Biochemist: What are the two sequences?

Structural biologist: The target is an N-acetyltransferase from Yersiniaceae: MSMLTIRTAGVADAEILQQVARDTYLHHFSHLWLAAEEMEEYLAEEYGREALAASLADPAILWLLAERENQPIGFAKVWWDRPRPDNGEPGALLQKLYFLPEETGKGHGRHLLHRVIDEAKQRHQPTLWVTVLQDNNHGRDFYIKQGMVTVETLPFSSASQRSLMDVLAMPLAG

The starting design is a 74-residue minibinder: MSEIEKKIFEKFDRIYFGGDGRFHSFDDFYESFKELLSSPEAREILQEMIDYYYSRGEFTAVVYGRYLLKKIDE

A model of the two together, with the target as the first chain:
Amino acid sequence: MSMLTIRTAGVADAEILQQVARDTYLHHFSHLWLAAEEMEEYLAEEYGREALAASLADPAILWLLAERENQPIGFAKVWWDRPRPDNGEPGALLQKLYFLPEETGKGHGRHLLHRVIDEAKQRHQPTLWVTVLQDNNHGRDFYIKQGMVTVETLPFSSASQRSLMDVLAMPLAG
Amino acid sequence: MSEIEKKIFEKFDRIYFGGDGRFHSFDDFYESFKELLSSPEAREILQEMIDYYYSRGEFTAVVYGRYLLKKIDE
């Protein structure tokens, strides 16, 4: 049984990060796109080597890589000092936390989130927060089980549907 | 795409996804857009921007976009 390792990603990891970010995006979000060509353009902008290298060098951003047997299986992206939508308090924004589908259900998310919490505490962030669709029961339940609470619910509507977004947060004092 | 639309999209992208416009409060966030949001097109452009990010799974960008939309409505 191979061990999960979690490490801070640096500029030299842009290629491996691109690989895992692209693979997880395709699994989670490709169904939202009508045109695959437009999705590929977005992925080239968001997860292109140059874009990733810039964000990996940005001191306001932390990227974490989760690996097994030297293979990327997941990642997290965290911003420091981002104002919470409910009260304006700046804190650690967990912008992305994703695993390859075959790696879900094995406790890896908990380990990665605990590492995010530890890193945020070292950076003296007073709170950790995340935005999740209310209908994403698995994601929302995961965060709640780890001690986060809903601090705001915001309606969103598009031309074809209405959705609710939850802002989940936890204190990091201490 | 109009010139004001390009400016709003590019500025939001730079502030939210880049290091250029790091901010520590919603007041700073709104102030950086205030001039652009005075345009009569601003409400429609913000809604298009919000829809754009929603379709890409960028839900925190949607929340920040809705904050700007709320500020326009006063």

Biochemist: Where do they meet?

Structural biologist: The binder's fourth helix lies against target strands carrying Leu93, Trp129, Leu133, Phe156 and Met165, flanked by the Pro83–Pro85 stretch and the Ser158–Gln161 loop. Target Tyr42, Glu46, Gln95 and Lys96 offer polar partners. All structures and binding effects here are a model's informed guesses, not measurements.

Biochemist: What does Phe26Leu/Ser55Lys/Phe59Met do to the binder?

Structural biologist: It is predicted to bind better and becomes the current lead. Leu26, in helix 2, still touches target Pro83, Pro85 and Gly88, but not Arg84. Met59, in helix 4, trades target Phe29 for Thr131 while keeping Leu133 and Met165. Lys55 only grazes the target. Flexible methionine may fit more easily than a ring, though no replacement is isolated.

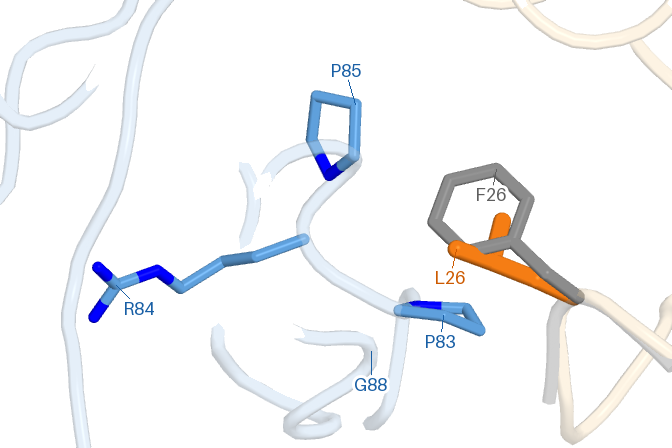
Phe26Leu beside target Pro83, Pro85 and Gly88, with the old side chain gray, the new orange and target residues blue. These views use one predicted model apiece and draw its polar contacts as dashes; the description keeps to bonds found in a majority of the models.

Biochemist: And Leu26Glu/Glu58Gln/Met59Gln?

Structural biologist: Computed binding goes down sharply, and the binder cannot be placed reliably. Two hydrophobic contact residues turn polar, and loop residue 58 loses the charge that pairs with target Lys96. Any of these could be responsible.

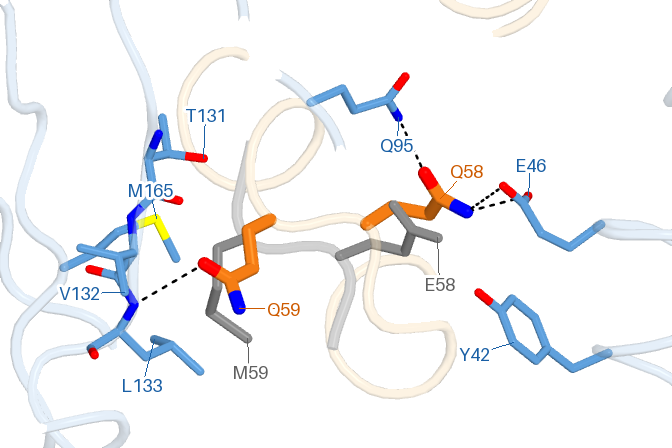
Met59Gln and Glu58Gln with target Tyr42, Leu133 and Met165.

Biochemist: What about Tyr54Trp/Arg66Phe?

Structural biologist: Predicted binding is essentially unchanged, so the lead stays. In helix 3, Trp54 keeps target Phe156 but loses tyrosine's hydrogen bonds to Gln161 and Ser163. In helix 4, Phe66 swaps a hydrogen bond to the target's Pro155 backbone for nonpolar contact. Gains and losses may cancel.

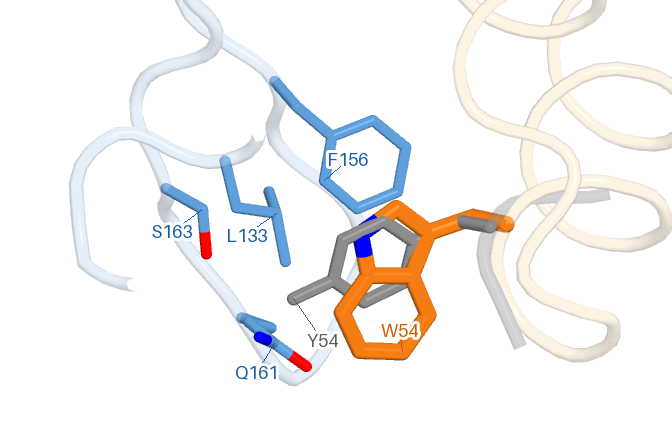
Tyr54Trp near target Phe156, Gln161 and Ser163.

Biochemist: Ser25Thr/Gln47Asp/Tyr64Asn?

Structural biologist: The modelled interface deteriorates badly, leaving no trustworthy pose. The lead's Ser25 and Gln47 hardly reach the target, whereas Tyr64, in helix 4, rests on target Trp129 and hydrogen-bonds to the Pro83 backbone. Asparagine is probably too short to do both.

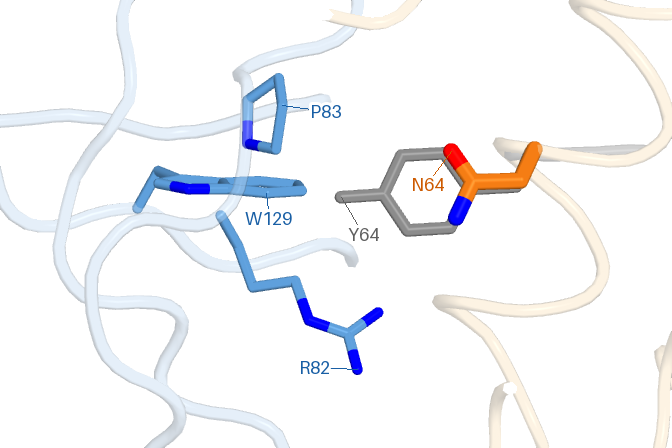
Tyr64Asn laid onto the earlier design's pose, with target Pro83 and Trp129.

Biochemist: How does Val63Ala/Arg66Gln fare?

Structural biologist: The pair is predicted to boost binding and is carried forward. Gln66 keeps the hydrogen bond to the target's Pro155 backbone and adds packing against Pro155 and Phe156. Ala63 only brushes target Pro85, Leu154 and Met165, where valine sits snugly. Less bulk might let helix 4 settle, but the contacts don't establish that.

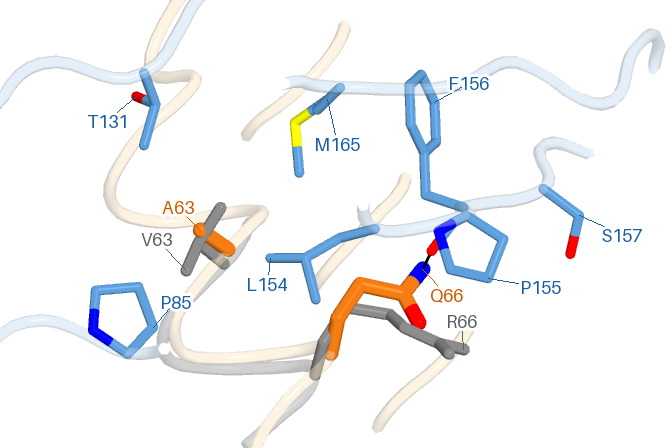
Val63Ala and Arg66Gln with target Pro85, Pro155, Phe156 and Met165.

Biochemist: Asp13Val/Gln47Asn/Asp51Phe?

Structural biologist: That variant is predicted to bind worse and is dropped. Position 13 has no stable target contact either way, and Asn47 loses a faint touch on target Ser157. Phe51, in helix 3, adds target Phe156 to its Ser158 contact, so the contacts don't readily explain the decline.

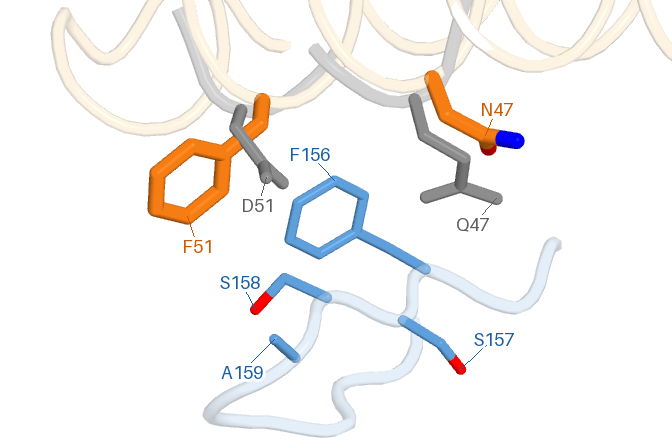
Asp51Phe and Gln47Asn near target Phe156, Ser157 and Ser158.

Biochemist: Tyr54Asn/Lys55Ile/Tyr64Arg?

Structural biologist: Predicted binding is greatly reduced, with no dependable placement. The binder gives up Tyr54's ring against target Leu133 and Phe156, and Tyr64's against Trp129. Those losses plausibly outweigh the change at peripheral Lys55.

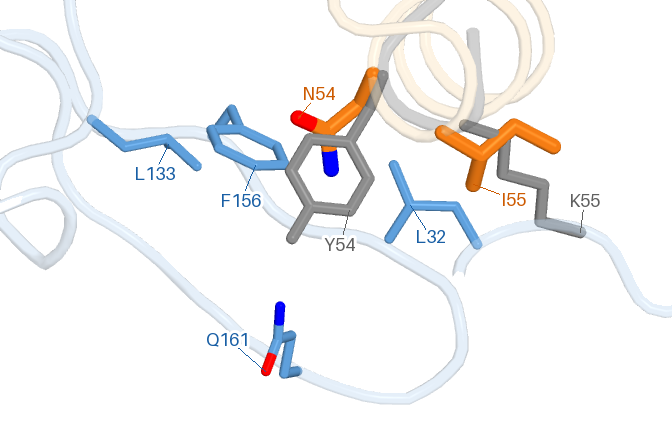
Tyr54Asn and Lys55Ile laid onto the earlier design's pose, with target Leu32, Leu133 and Phe156.

Biochemist: What happens with Gly21Asn/Arg22Asn/Leu26Ile?

Structural biologist: Computed binding falls steeply, and the pose is again uncertain. Loop residue Arg22 can no longer form its salt bridge with target Asp58. Replacing Gly21 may strain that loop, and isoleucine's branching may suit the target's prolines poorly. These causes can't be separated.

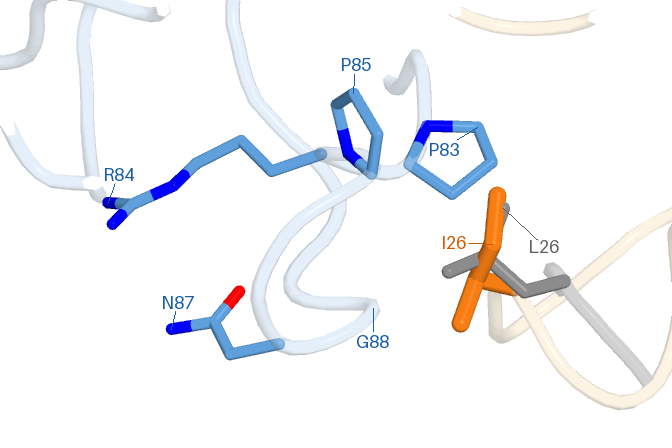
Leu26Ile beside target Pro83, Pro85 and Gly88.

Biochemist: And Lys55Met/Tyr64Arg?

Structural biologist: It is predicted to bind far worse, without a credible pose. Binder Tyr54 is intact this time, which points toward Tyr64, although Lys55 also changes. Arginine would bring positive charge near target Arg82 and Arg84 while removing the aromatic partner of Trp129.

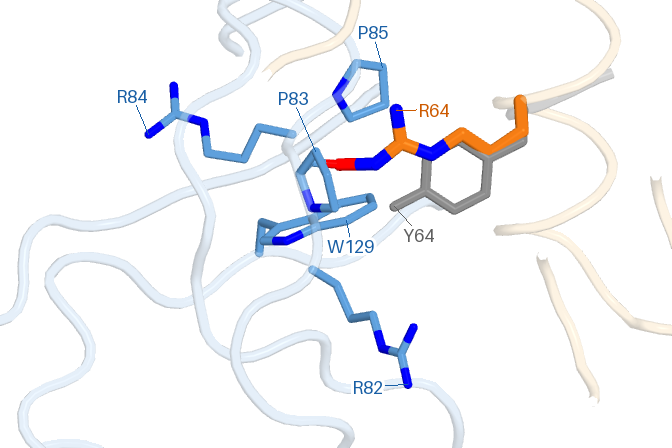
Tyr64Arg with target Arg82, Pro83, Arg84 and Trp129.

Biochemist: Tyr54Leu/Thr60Ser?

Structural biologist: The modelled interface improves, making this the current lead. Leu54 still covers target Leu133 and Phe156, so a ring seems unnecessary there. In helix 4, Ser60 keeps target Leu93 and a backbone hydrogen bond to Thr131, but loses Trp129. Binder Gln47 and Ile50 gain contact with target Ser158, and Gln47 forms a backbone hydrogen bond with Ala159. Smaller side chains may let helix 3 approach that loop.

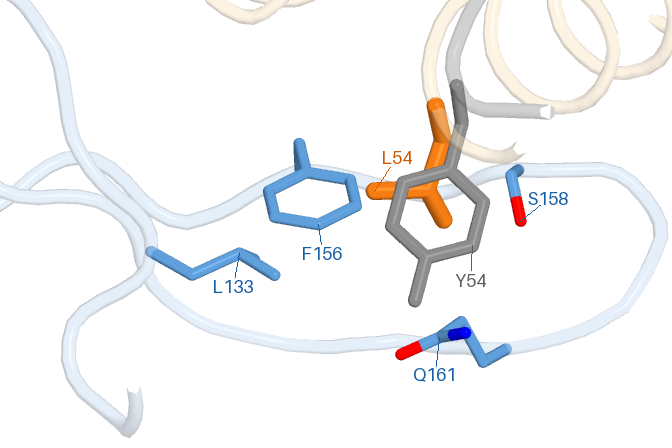
Tyr54Leu with target Leu133, Phe156, Ser158 and Gln161.

Biochemist: What about Ile50Lys/Glu58Met/Gln66Gly?

Structural biologist: These are predicted to diminish binding greatly. Met58 cannot reproduce glutamate's hydrogen bonds to target Tyr42 and Gln95 or its salt bridge with Lys96. Gly66 loses steady target contact and may loosen its helix, while Lys50 shifts from target Ser157 and Ser158 to Phe156. A new salt bridge from binder Lys70 to target Glu152 evidently doesn't compensate.

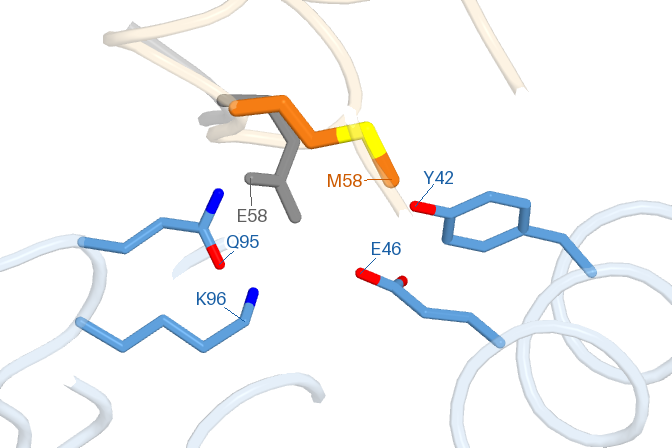
Glu58Met among target Tyr42, Glu46, Gln95 and Lys96.

Biochemist: Tyr16His/Tyr67Ile/Leu69Met?

Structural biologist: Computed binding goes down, so the lead stands. In helix 1, Tyr16 hydrogen-bonds to target Gln95 and, through its backbone, to Arg82; the shorter histidine only skims them. Ile67 gains packing on target Pro85, but Met69 makes no lasting contact, and helix 3 loses some hold on target Ser158 and Ala159.

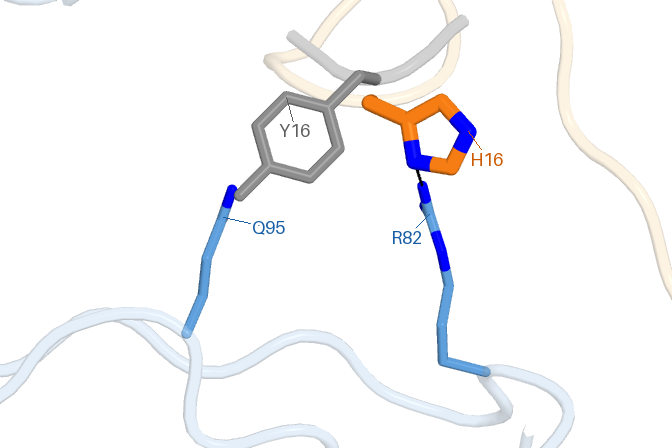
Tyr16His with target Arg82 and Gln95.

Biochemist: Tyr16Phe/Leu54Lys/Glu58Asp?

Structural biologist: Predicted binding is reduced, and the variant is set aside. Phe16 loses the same hydrogen bonds as histidine, suggesting tyrosine's reach and hydroxyl matter. Lys54 hydrogen-bonds to target Ser163 but brings charge beside nonpolar Leu133 and Phe156. Asp58 retains only the salt bridge with target Lys96.

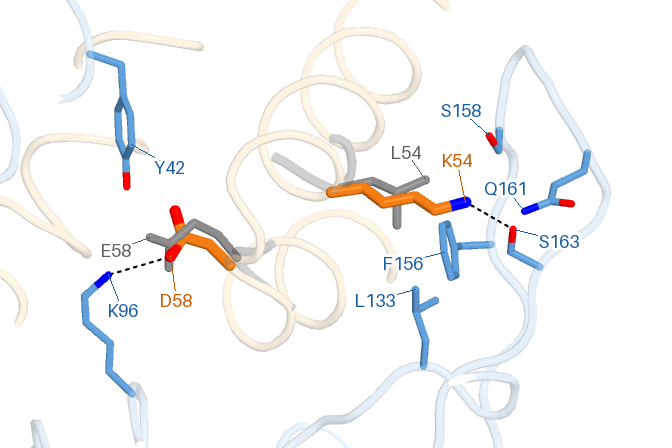
Leu54Lys and Glu58Asp with target Tyr42, Lys96, Phe156 and Ser163.

Biochemist: His24Asn/Gln47Lys?

Structural biologist: Computed binding stays about level, and neither replacement is kept. Loop residue Asn24 scarcely reaches target Pro83. Lys47 preserves the hydrogen bond to target Ala159, which joins the two backbones and so needs no particular side chain.

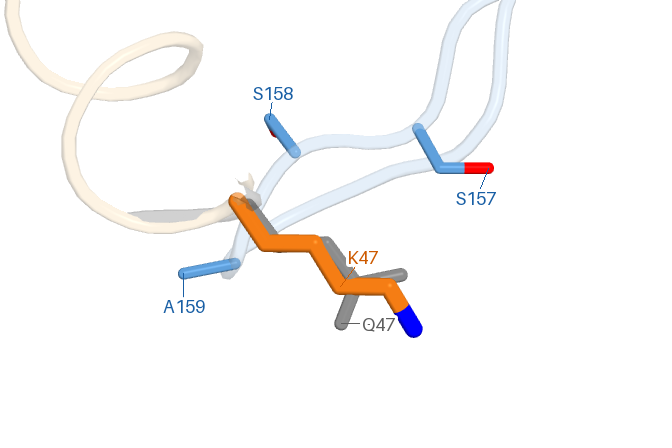
Gln47Lys beside target Ser157, Ser158 and Ala159.

Biochemist: And Phe17Asp/Glu48Lys/Glu58Asp?

Structural biologist: Predicted binding is improved, and this takes the lead. In helix 1, Phe17's packing on target Glu46 gives way to a salt bridge from Asp17 to target Lys77, despite Glu46's like charge nearby. Asp58 keeps target Gln95 and escapes Glu46's repulsion, but loses Tyr42 and Lys96. Lys48 remains marginal. Glu58Asp also appears in the poorer Tyr16Phe variant, so its own contribution is unclear.

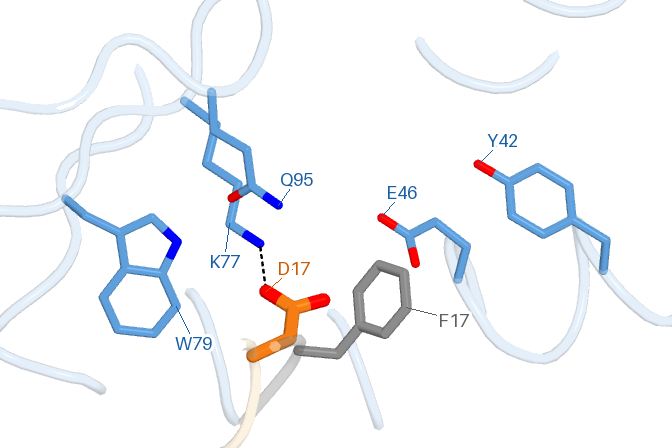
Phe17Asp with target Glu46 and Lys77.

Biochemist: Which design comes out best?

Structural biologist: That last variant, which has a confidently modelled interface and is predicted to bind far better than the start: MSEIEKKIFEKFDRIYDGGDGRFHSLDDFYESFKELLSSPEAREILQKMIDYYLKRGDMSAVAYGQYLLKKIDE

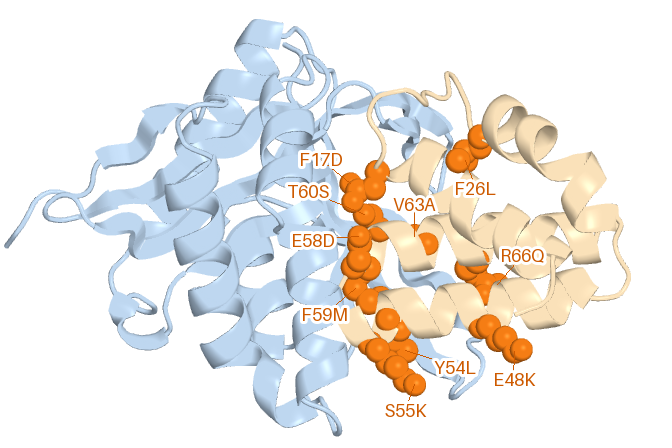
The final complex, target pale blue and binder pale orange, with side chains that differ from the start as orange spheres.

Biochemist: So what does this target want from a binder?

Structural biologist: With the caveat that replacements come in groups, the predictions favor two binder tyrosines that both reach polar partners: Tyr64 at target Trp129 and Pro83, and Tyr16 at Gln95. They favor moderately sized hydrophobic side chains, with Leu26 on the target's prolines and Leu54 and Met59 around Leu133, Phe156 and Met165. Small residues suit binder positions 60 and 63, and glutamine at 66 combines packing with a hydrogen bond to the target backbone. Acidic residues at binder 17 and 58 suit the patch around target Lys77 and Gln95, while binder Gln47, Ile50 and Asp51 hold the target's Ser157–Ser160 stretch.

The predictions disfavor variants that replace either tyrosine, put polar side chains at binder 26, 54 or 59, remove the charge at 58, or strip 66 down to glycine.